The surface this minibinder covered on a TetR family transcriptional regulator from Streptococcus merionis was mostly helical, with acidic side chains and glutamines set among small hydrophobic patches. The binder, 94 residues in three helices, met it mainly through the first two.

Target sequence: MNKNSQMSMIKHPNRQARRTQSTIYQAFIDLLAEKNYNDITVQEIIDRADIGRATFYNHYASKDLLLEQLCQELFHHIFRHDSQIGPEEFLRHVFRHFQENQHKIASLLLAQNDYFIRQLTIEIEHDVYPLLVSYYSLDQKDIPEAFLKHFVCSSFISSLEWFLREKTPPEITDLVDYFLKVVV

Starting binder: NKRRRELERELFMLYRKIRRLMMELIFNGGGGAKEQEIFFKLFKGAQKVIENEDKFSPEELEKFIEIFKEFIEILEEYLEEFEEEEEEEEEDED

Here is the predicted structure of the unmutated complex.
Amino acid sequence: MNKNSQMSMIKHPNRQARRTQSTIYQAFIDLLAEKNYNDITVQEIIDRADIGRATFYNHYASKDLLLEQLCQELFHHIFRHDSQIGPEEFLRHVFRHFQENQHKIASLLLAQNDYFIRQLTIEIEHDVYPLLVSYYSLDQKDIPEAFLKHFVCSSFISSLEWFLREKTPPEITDLVDYFLKVVV
Amino acid sequence: NKRRRELERELFMLYRKIRRLMMELIFNGGGGAKEQEIFFKLFKGAQKVIENEDKFSPEELEKFIEIFKEFIEILEEYLEEFEEEEEEEEEDED
């Protein structure tokens, strides 16, 4: 690979390019606070970011990449926590993080965007479910694992949706307690 | 069983690393839209493996672990080239 002969091409992601990408991403986030993802068009993003259509496609192949960027940002912070903390503290962090980011994600959750829900489910199945099974010995119940995993993960997502929809939600500590009393 | 859970855990950790590297590449403007499409298609393939991991044998999961490790190496090498060029650009700005 001849890296030096391609210096101008490889220096393409400069400071201006990164600022343009951030502007596009922020326009997308602003639109998510206003309407459902499926109703957001590339034209609306372009108009909000005050850029041309060619400029958008130089940075993002589609709006789906913007949704993936949001998923990565959201889930990277929530689900990379040290596994040494207990389930109550971990669940409080998850609910708090979603509450702090609800302007970005409420429309995705409440409209049950298929892609977002699938990716959230994958994260919960790999981080939340095993923690609960280990801490509360849920695998000792006479219940097929496939059903238990589905029920626990779906119940957690439903609890999150309810929490974000509620005009006067309970304190997060109480919400976690309610969830655990029902699931455990 | 314990063996399967260990394979699933390893595969998912690799998947998270792939996702992080993918977003670093996209956010830092690593390549044009065409390169983004290629890497994103590969990443969506990795997502489908994770979404269907309960349908694969332990032997198939081991093969996917190898494939994910190779994808990570490709992504890391590509991102490393950007870091080298950013250091050169900063030196030129002095």
């Amino acid at each position: 690979m001849n890296k030096n002969s391609q210096m101008s091409m490889i220096k393409h992601p400069n400071r201006q390019a990164r600022r343009t990408q951030s502007t596009i991403y922020q326009a997308f986030i602003d639109l998510l606070a206003e309407k459902n993802y499926n109703d957001i068009t590339v034209q609306e993003i372009i108009d909000r970011a005050d850029i041309g259509r060619a400029t958008f496609y130089n940075h993002y192949a589609s709006k789906d990449l913007l949704l993936e960027q949001l998923c990565q940002e959201l889930f990277h912070h929530i689900f990379r926590h040290d596994s040494q903390i207990g389930p109550e503290e971990f669940l409080r962090h998850v609910f708090r993080h979603f509450q702090e980011n609800q302007h970005k994600i409420a429309s995705l959750l409440l409209a049950q965007n298929d892609y977002f829900i699938r990716q959230l489910t994958i994260e919960i199945e790999h981080d939340v479910y095993p923690l609960l099974v280990s801490y509360y010995s849920l695998d000792q119940k006479d219940i097929p694992e496939a059903f238990l995993k589905h029920f626990v993960c779906s119940s957690f997502i439903s609890s999150l949706e309810w929490f974000l929809r509620e005009k006067t939600p309970p304190e997060i500590t109480d919400l976690v307690d309610y969830f655990l009393k029902v699931v455990v | 069983n314990k063996r399967r859970r260990e394979l699933e855990r390893e595969l998912f950790m690799l998947y998270r690393k792939i996702r992080r590297l993918m977003m670093e590449l996209i956010f830092n403007g690593g390549g044009g839209a065409k390169e983004q499409e290629i890497f994103f298609k590969l990443f969506k393939g990795a997502q489908k493996v994770i979404e269907n991991e309960d349908k694969f044998s332990p032997e198939e999961l081991e093969k996917f672990i190898e494939i994910f490790k190779e994808f990570i190496e490709i992504l890391e090498e590509y991102l490393e080239e950007f870091e080298e060029e950013e250091e050169e650009e900063e030196e030129d700005e002095d």

Every structure and binding outcome here was computed, not measured.

## Design 1: positions 28, 51 and 84

My read on p.Asn28Tyr/p.Glu51Lys/p.Glu84Arg was a predicted loss in affinity against the start. Binder Glu51 had formed a salt bridge with target Arg118 and a hydrogen bond with target Gln119. Lysine lost both and lay against the like-charged arginine, a plausible cost. Binder Tyr28 met target Arg18, while position 84 stayed out of contact.

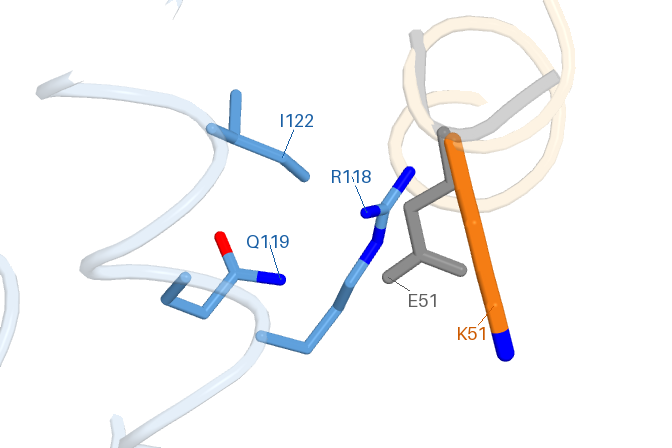
p.Glu51Lys, with the old side chain gray, the new one orange, and target Arg118, Gln119 and Ile122 blue. In every panel, a dashed line is a polar contact in that particular model; only those that persist from model to model count as bonds in the text.

## Design 2: positions 20, 30 and 47

For p.Arg20Trp/p.Gly30Met/p.Gln47Met, computed binding fell below that of the start. Binder Met47 still touched target Tyr115 and Gln119 but lacked glutamine's hydrogen bonds to them. Binder Trp20 reached target His76, Met30 found no partner, and the pose shifted.

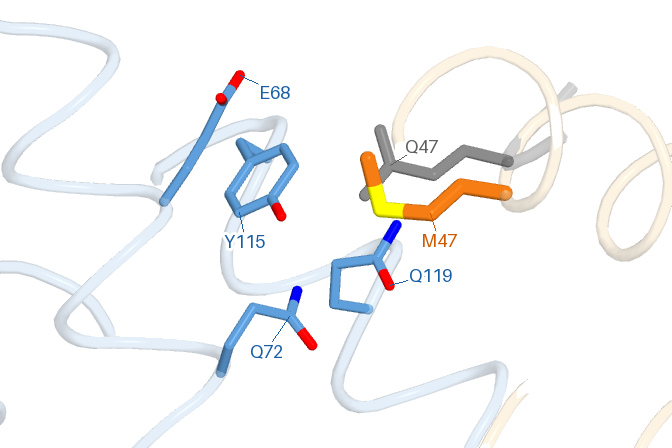
p.Gln47Met beside target Glu68, Gln72, Tyr115 and Gln119.

## Design 3: positions 12, 47 and 86

The binder with p.Phe12Ser/p.Gln47His/p.Glu86Gln was expected to bind far less avidly than the start. Its placement was too uncertain to read contacts from. Losing the binder's Phe12 ring, which had covered target Ile122, Glu123 and His126, was one possible cause.

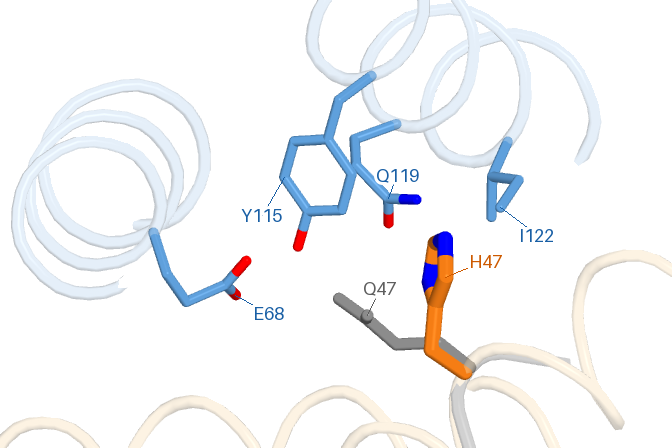
p.Gln47His laid onto the earlier pose, with target Glu68, Tyr115, Gln119 and Ile122.

## Design 4: position 47

On its own, p.Gln47Thr raised predicted affinity and was carried forward. Threonine gave up the hydrogen bonds to target Tyr115 and Gln119 and only grazed the surface. However, the pose shifted, and binder Arg19 gained a salt bridge to target Glu68 and a hydrogen bond to target Gln119. The shorter side chain may have allowed that rearrangement.

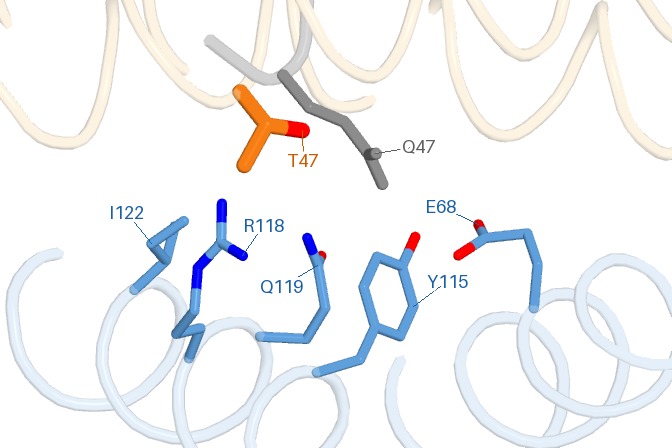
p.Gln47Thr with target Glu68, Tyr115, Arg118, Gln119 and Ile122.

## Design 5: positions 25, 27 and 30

I read p.Leu25Ile/p.Phe27Arg/p.Gly30Ala as a predicted gain over the best design so far, and all three stayed. Binder Phe27 had rested on target Arg18; in a shifted pose, its replacement formed a salt bridge with target Glu73. That pairing may have helped, although the other two replacements, neither in steady contact, could have acted through the fold.

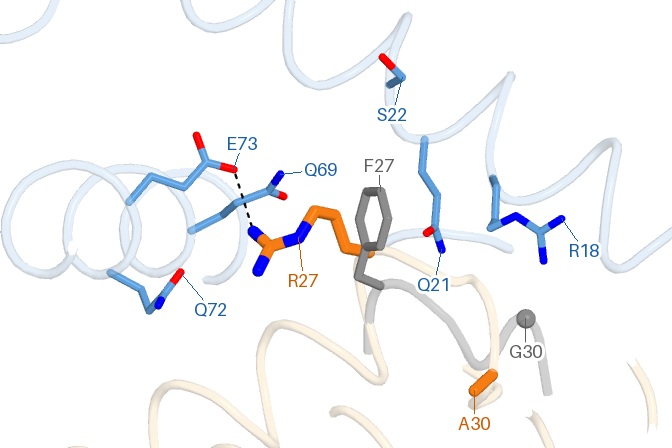
p.Phe27Arg/p.Gly30Ala with target Arg18, Gln21, Gln69 and Glu73.

## Design 6: positions 40, 53 and 93

Modelled binding for p.Phe40Ile/p.Glu53Ile/p.Glu93Lys showed a large loss relative to design 5. Binder Phe40 had spanned target Asp64, Leu65, Glu68 and Tyr115, whereas the smaller isoleucine reached only Leu65. Binder Ile53 could not keep the hydrogen bond to target His126, and position 93 remained free.

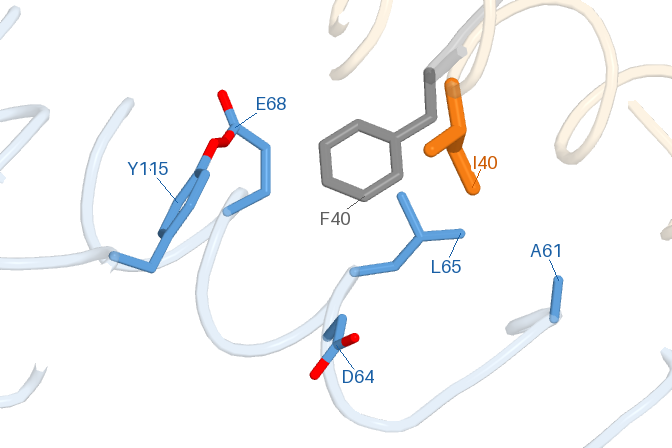
p.Phe40Ile among target Asp64, Leu65, Glu68 and Tyr115.

## Design 7: positions 26, 47 and 90

With p.Ile26Tyr/p.Thr47Val/p.Glu90Tyr, the binder was predicted to hold on much less tightly than design 5. Binder residue 26 left target Gln21 and Tyr60 for Leu65, Glu68 and Gln72, so the bulky ring may have driven the accompanying shift in pose. Binder Val47 only brushed the target, and Tyr90 made no lasting contact.

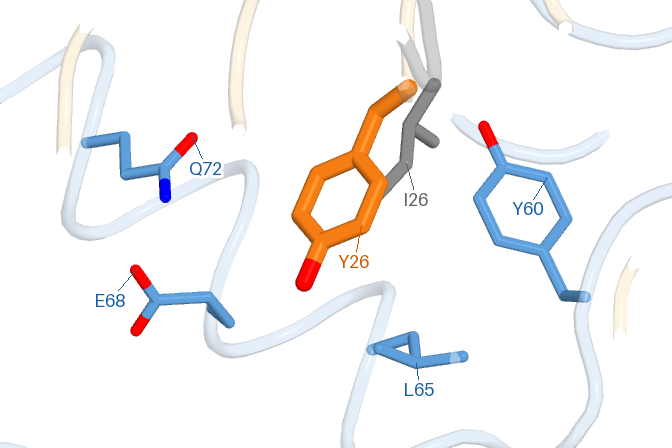
p.Ile26Tyr with target Tyr60, Leu65, Glu68 and Gln72.

## Design 8: positions 47, 82 and 89

Together, p.Thr47Ile/p.Phe82Gln/p.Glu89Arg sharply lowered predicted affinity from design 5. Binder Ile47 and Arg89 added little contact, and position 82 lost its hold on target Asn14. Elsewhere, binder Arg19 lost its salt bridge to target Glu68, perhaps part of the cost.

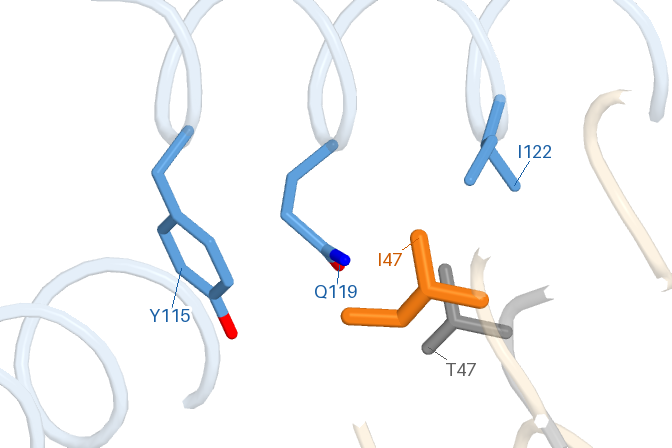
p.Thr47Ile beside target Tyr115, Gln119 and Ile122.

## Design 9: positions 16, 23 and 37

My reading of p.Arg16Phe/p.Met23Ile/p.Glu37Arg was weaker predicted binding than design 5. Binder Arg16 had paired with target Glu123 and Asp127, charges that phenylalanine could not answer; the ring met target His76 instead. Binder Ile23 kept methionine's partners, while position 37 loosened from target Ala61.

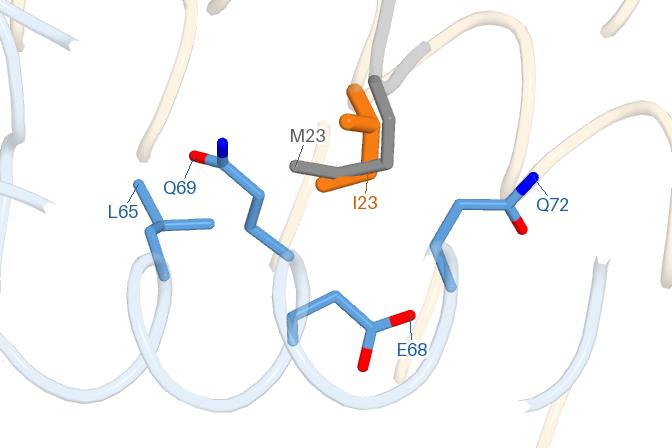
p.Met23Ile with target Leu65, Glu68, Gln69 and Gln72.

## Design 10: position 78

For p.Tyr78Val, the computed result was a loss in binding relative to design 5. Neither side chain steadily touched the target, so direct contacts did not explain it. Binder Gln36 let go of target Ala61 and Leu65, hinting that a large ring in the third helix supported the binder's shape.

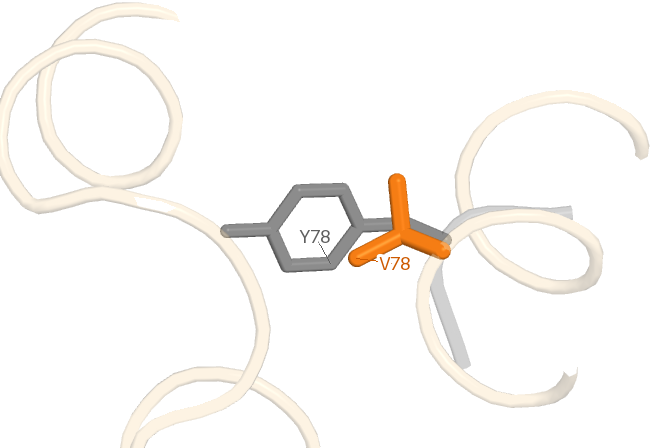
p.Tyr78Val, with no target residue near enough to draw.

## Design 11: positions 50, 53 and 74

The binder carrying p.Ile50Met/p.Glu53Thr/p.Ile74Phe was expected to bind more avidly than design 5 and became the best design so far. Binder Met50 kept target Ile122 and extended to His126, adding a backbone hydrogen bond there. Binder Thr53 still leaned on that histidine without glutamate's hydrogen bond, and Phe74 lay outside the interface. Methionine's reach may have helped, but it was not tested alone.

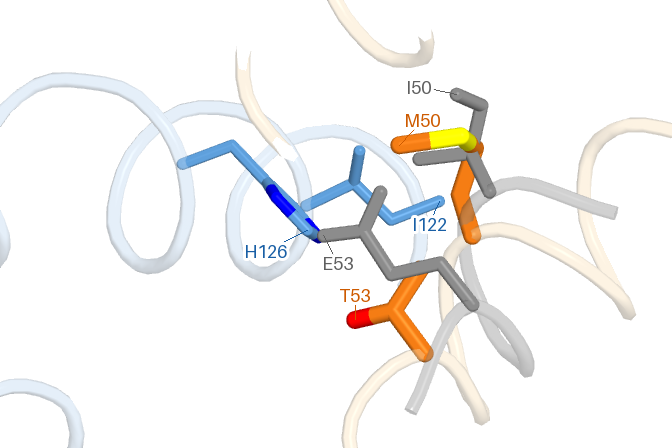
p.Ile50Met/p.Glu53Thr beside target Ile122 and His126.

## Design 12: positions 16, 24 and 86

Introducing p.Arg16Lys/p.Glu24Asp/p.Glu86Val lowered modelled affinity from design 11. Binder Arg16 had bridged target Glu123 and Asp127 and hydrogen-bonded to the backbone of target Phe79. Lysine scarcely reached the acids, suggesting that arginine's length and forked tip mattered beyond charge. Binder Val86 settled on target Pro13, and Asp24 had no partner.

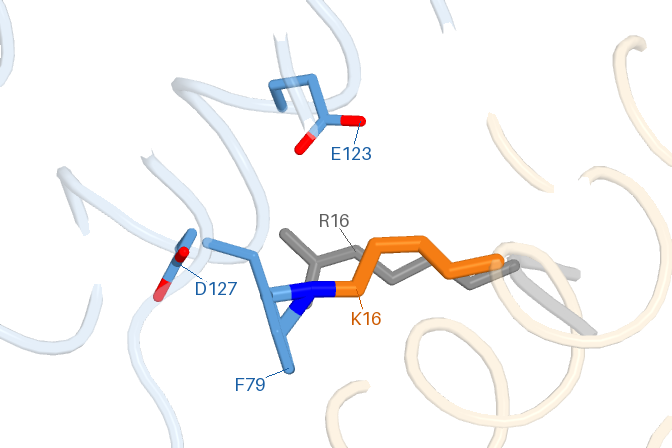
p.Arg16Lys with target Phe79, Glu123 and Asp127.

## Design 13: positions 33, 43 and 90

I read p.Ala33Asp/p.Phe43Met/p.Glu90Asp as a predicted loss against design 11. Binder Ala33 had sat against target Ala61, and binder Phe43 against target Glu68. Both contacts vanished as the pose shifted, while binder Asp90 merely skimmed target Arg18.

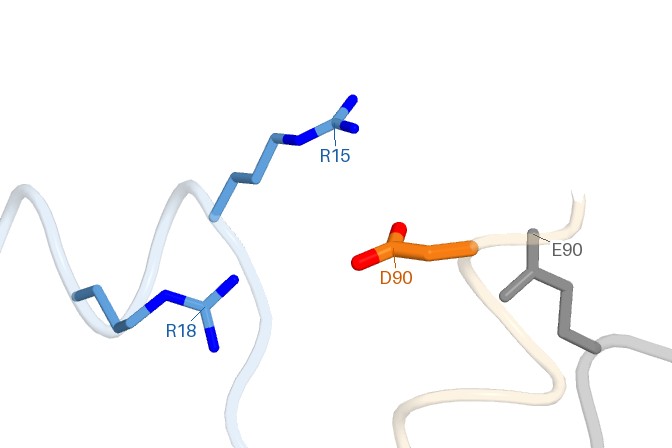
p.Glu90Asp with target Arg15 and Arg18, the old binder laid onto the new pose.

## Design 14: positions 15, 27 and 89

Computed binding for p.Tyr15Leu/p.Arg27Tyr/p.Glu89Asp fell short of design 11. Binder Tyr15 had hydrogen-bonded to target Gln119 and covered Ile122; leucine lost the bond and most of the packing. Binder residue 27 traded its salt bridge with target Glu73 for a hydrogen bond, and position 89 stayed clear.

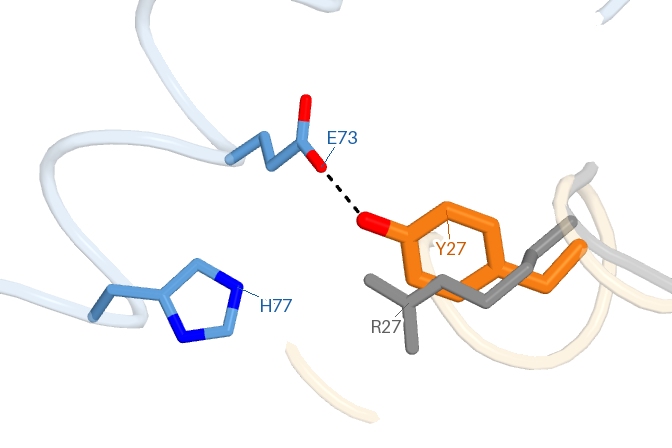
p.Arg27Tyr with target Glu73 and His77, the old binder laid onto the new pose.

## Design 15: positions 12, 33 and 93

The p.Phe12Ala/p.Ala33Tyr/p.Glu93Arg binder was predicted to bind far less avidly than design 11. Binder Tyr33 spread across target Tyr57 through Ala61, and binder Arg93 made no steady contact. Alanine at binder position 12 abandoned target Ile122, Glu123 and Asp127, and the pose moved. New packing at one end apparently could not repay losses elsewhere.

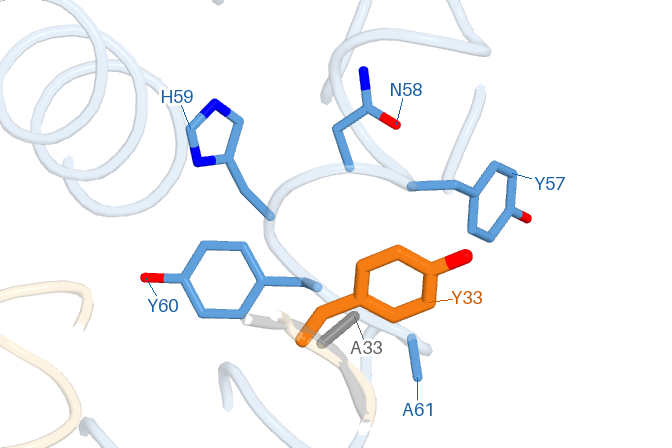
p.Ala33Tyr with target Tyr57 through Ala61, the old binder laid onto the new pose.

## Design 16: positions 23, 28 and 78

Combining p.Met23Asn/p.Asn28Lys/p.Tyr78Phe raised predicted affinity over design 11, and all three were kept. Binder Met23 had lain on polar target Glu68, Gln69 and Gln72; asparagine hydrogen-bonded to Glu68, plausibly a better match. Binder residue 28 lost its hydrogen bond to target Arg18, while binder Phe78 preserved a ring away from the interface. The individual contributions were not separated.

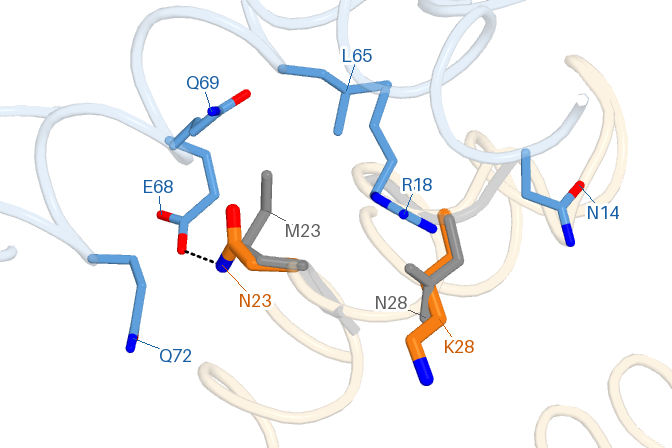
p.Met23Asn/p.Asn28Lys with target Arg18, Glu68, Gln69 and Gln72.

## Design 17: positions 19, 37 and 40

My read on p.Arg19Leu/p.Glu37Leu/p.Phe40Lys was a large predicted loss against design 16. Binder Arg19 had linked target Glu68, Gln119 and Glu123, and leucine held none of them. Binder Lys40 paired with target Glu68 but lost Tyr115, and binder Leu37 met target Ala61. The binder docked differently, as might follow from removing a central anchor.

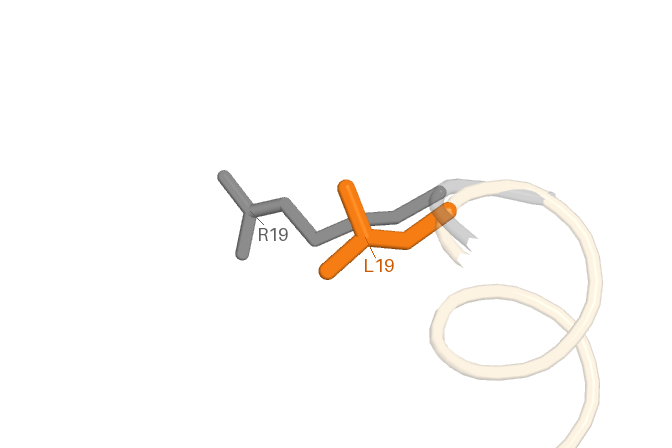
p.Arg19Leu, the old binder laid onto the new pose, with no target residue near enough to draw.

## Design 18: positions 16, 26 and 43

For p.Arg16Val/p.Ile26Val/p.Phe43Leu, modelled binding came out far below design 16. Valine at binder position 16 lost the packing on target Phe79 and the salt bridge to Glu123, probably the main cost. Binder Val26 added contacts with target Gln21 and Leu65, and binder Leu43 met target Glu68, but binder Asn23 lost its hydrogen bond to that glutamate.

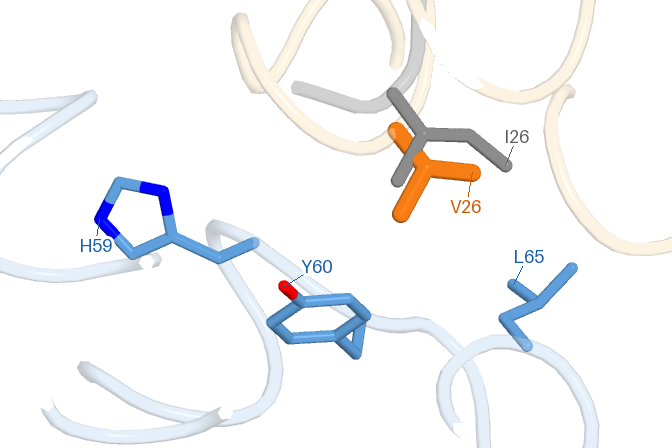
p.Ile26Val beside target His59, Tyr60 and Leu65.

## What this target wanted

Design 16 was the best overall, with far better predicted binding than the start. It combined the replacements from designs 4, 5, 11 and 16.

Final binder: NKRRRELERELFMLYRKIRRLMNEIIRKGAGGAKEQEIFFKLFKGATKVMENTDKFSPEELEKFIEIFKEFIEFLEEFLEEFEEEEEEEEEDED

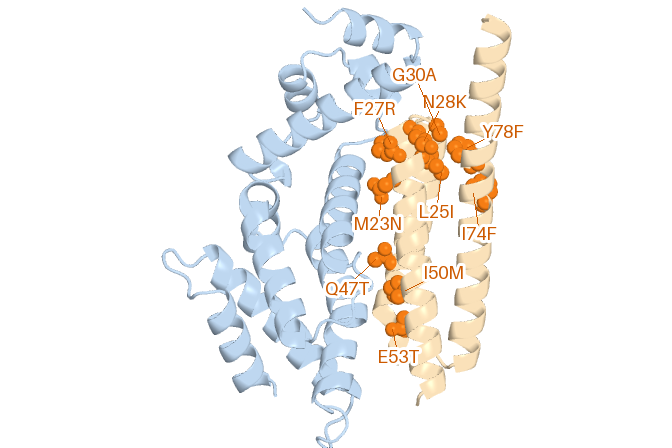
The final complex, with the target pale blue, the binder pale orange, and side chains that differ from the start as orange spheres.

The predictions favored arginines at binder positions 16 and 19, facing the acidic stretch of target Glu68, Glu123 and Asp127. They also favored aromatic rings: binder Phe12 over target Ile122 and His126, binder Tyr15 at target Gln119, and binder Phe40 across target Leu65 and Tyr115. Around these, they preferred a small polar Thr47, which finally hydrogen-bonded to target Gln119, along with a hydrogen-bonding Asn23 and a long, flexible Met50 on the binder.

Only binder positions 47 and 78 were changed alone, so the other preferences remained inferences. Within that limit, the predictions argued against shrinking the interface rings, replacing either central arginine (even with lysine at 16), placing a positive charge opposite target Arg118, or removing the ring at binder position 78 just because it lay outside the interface.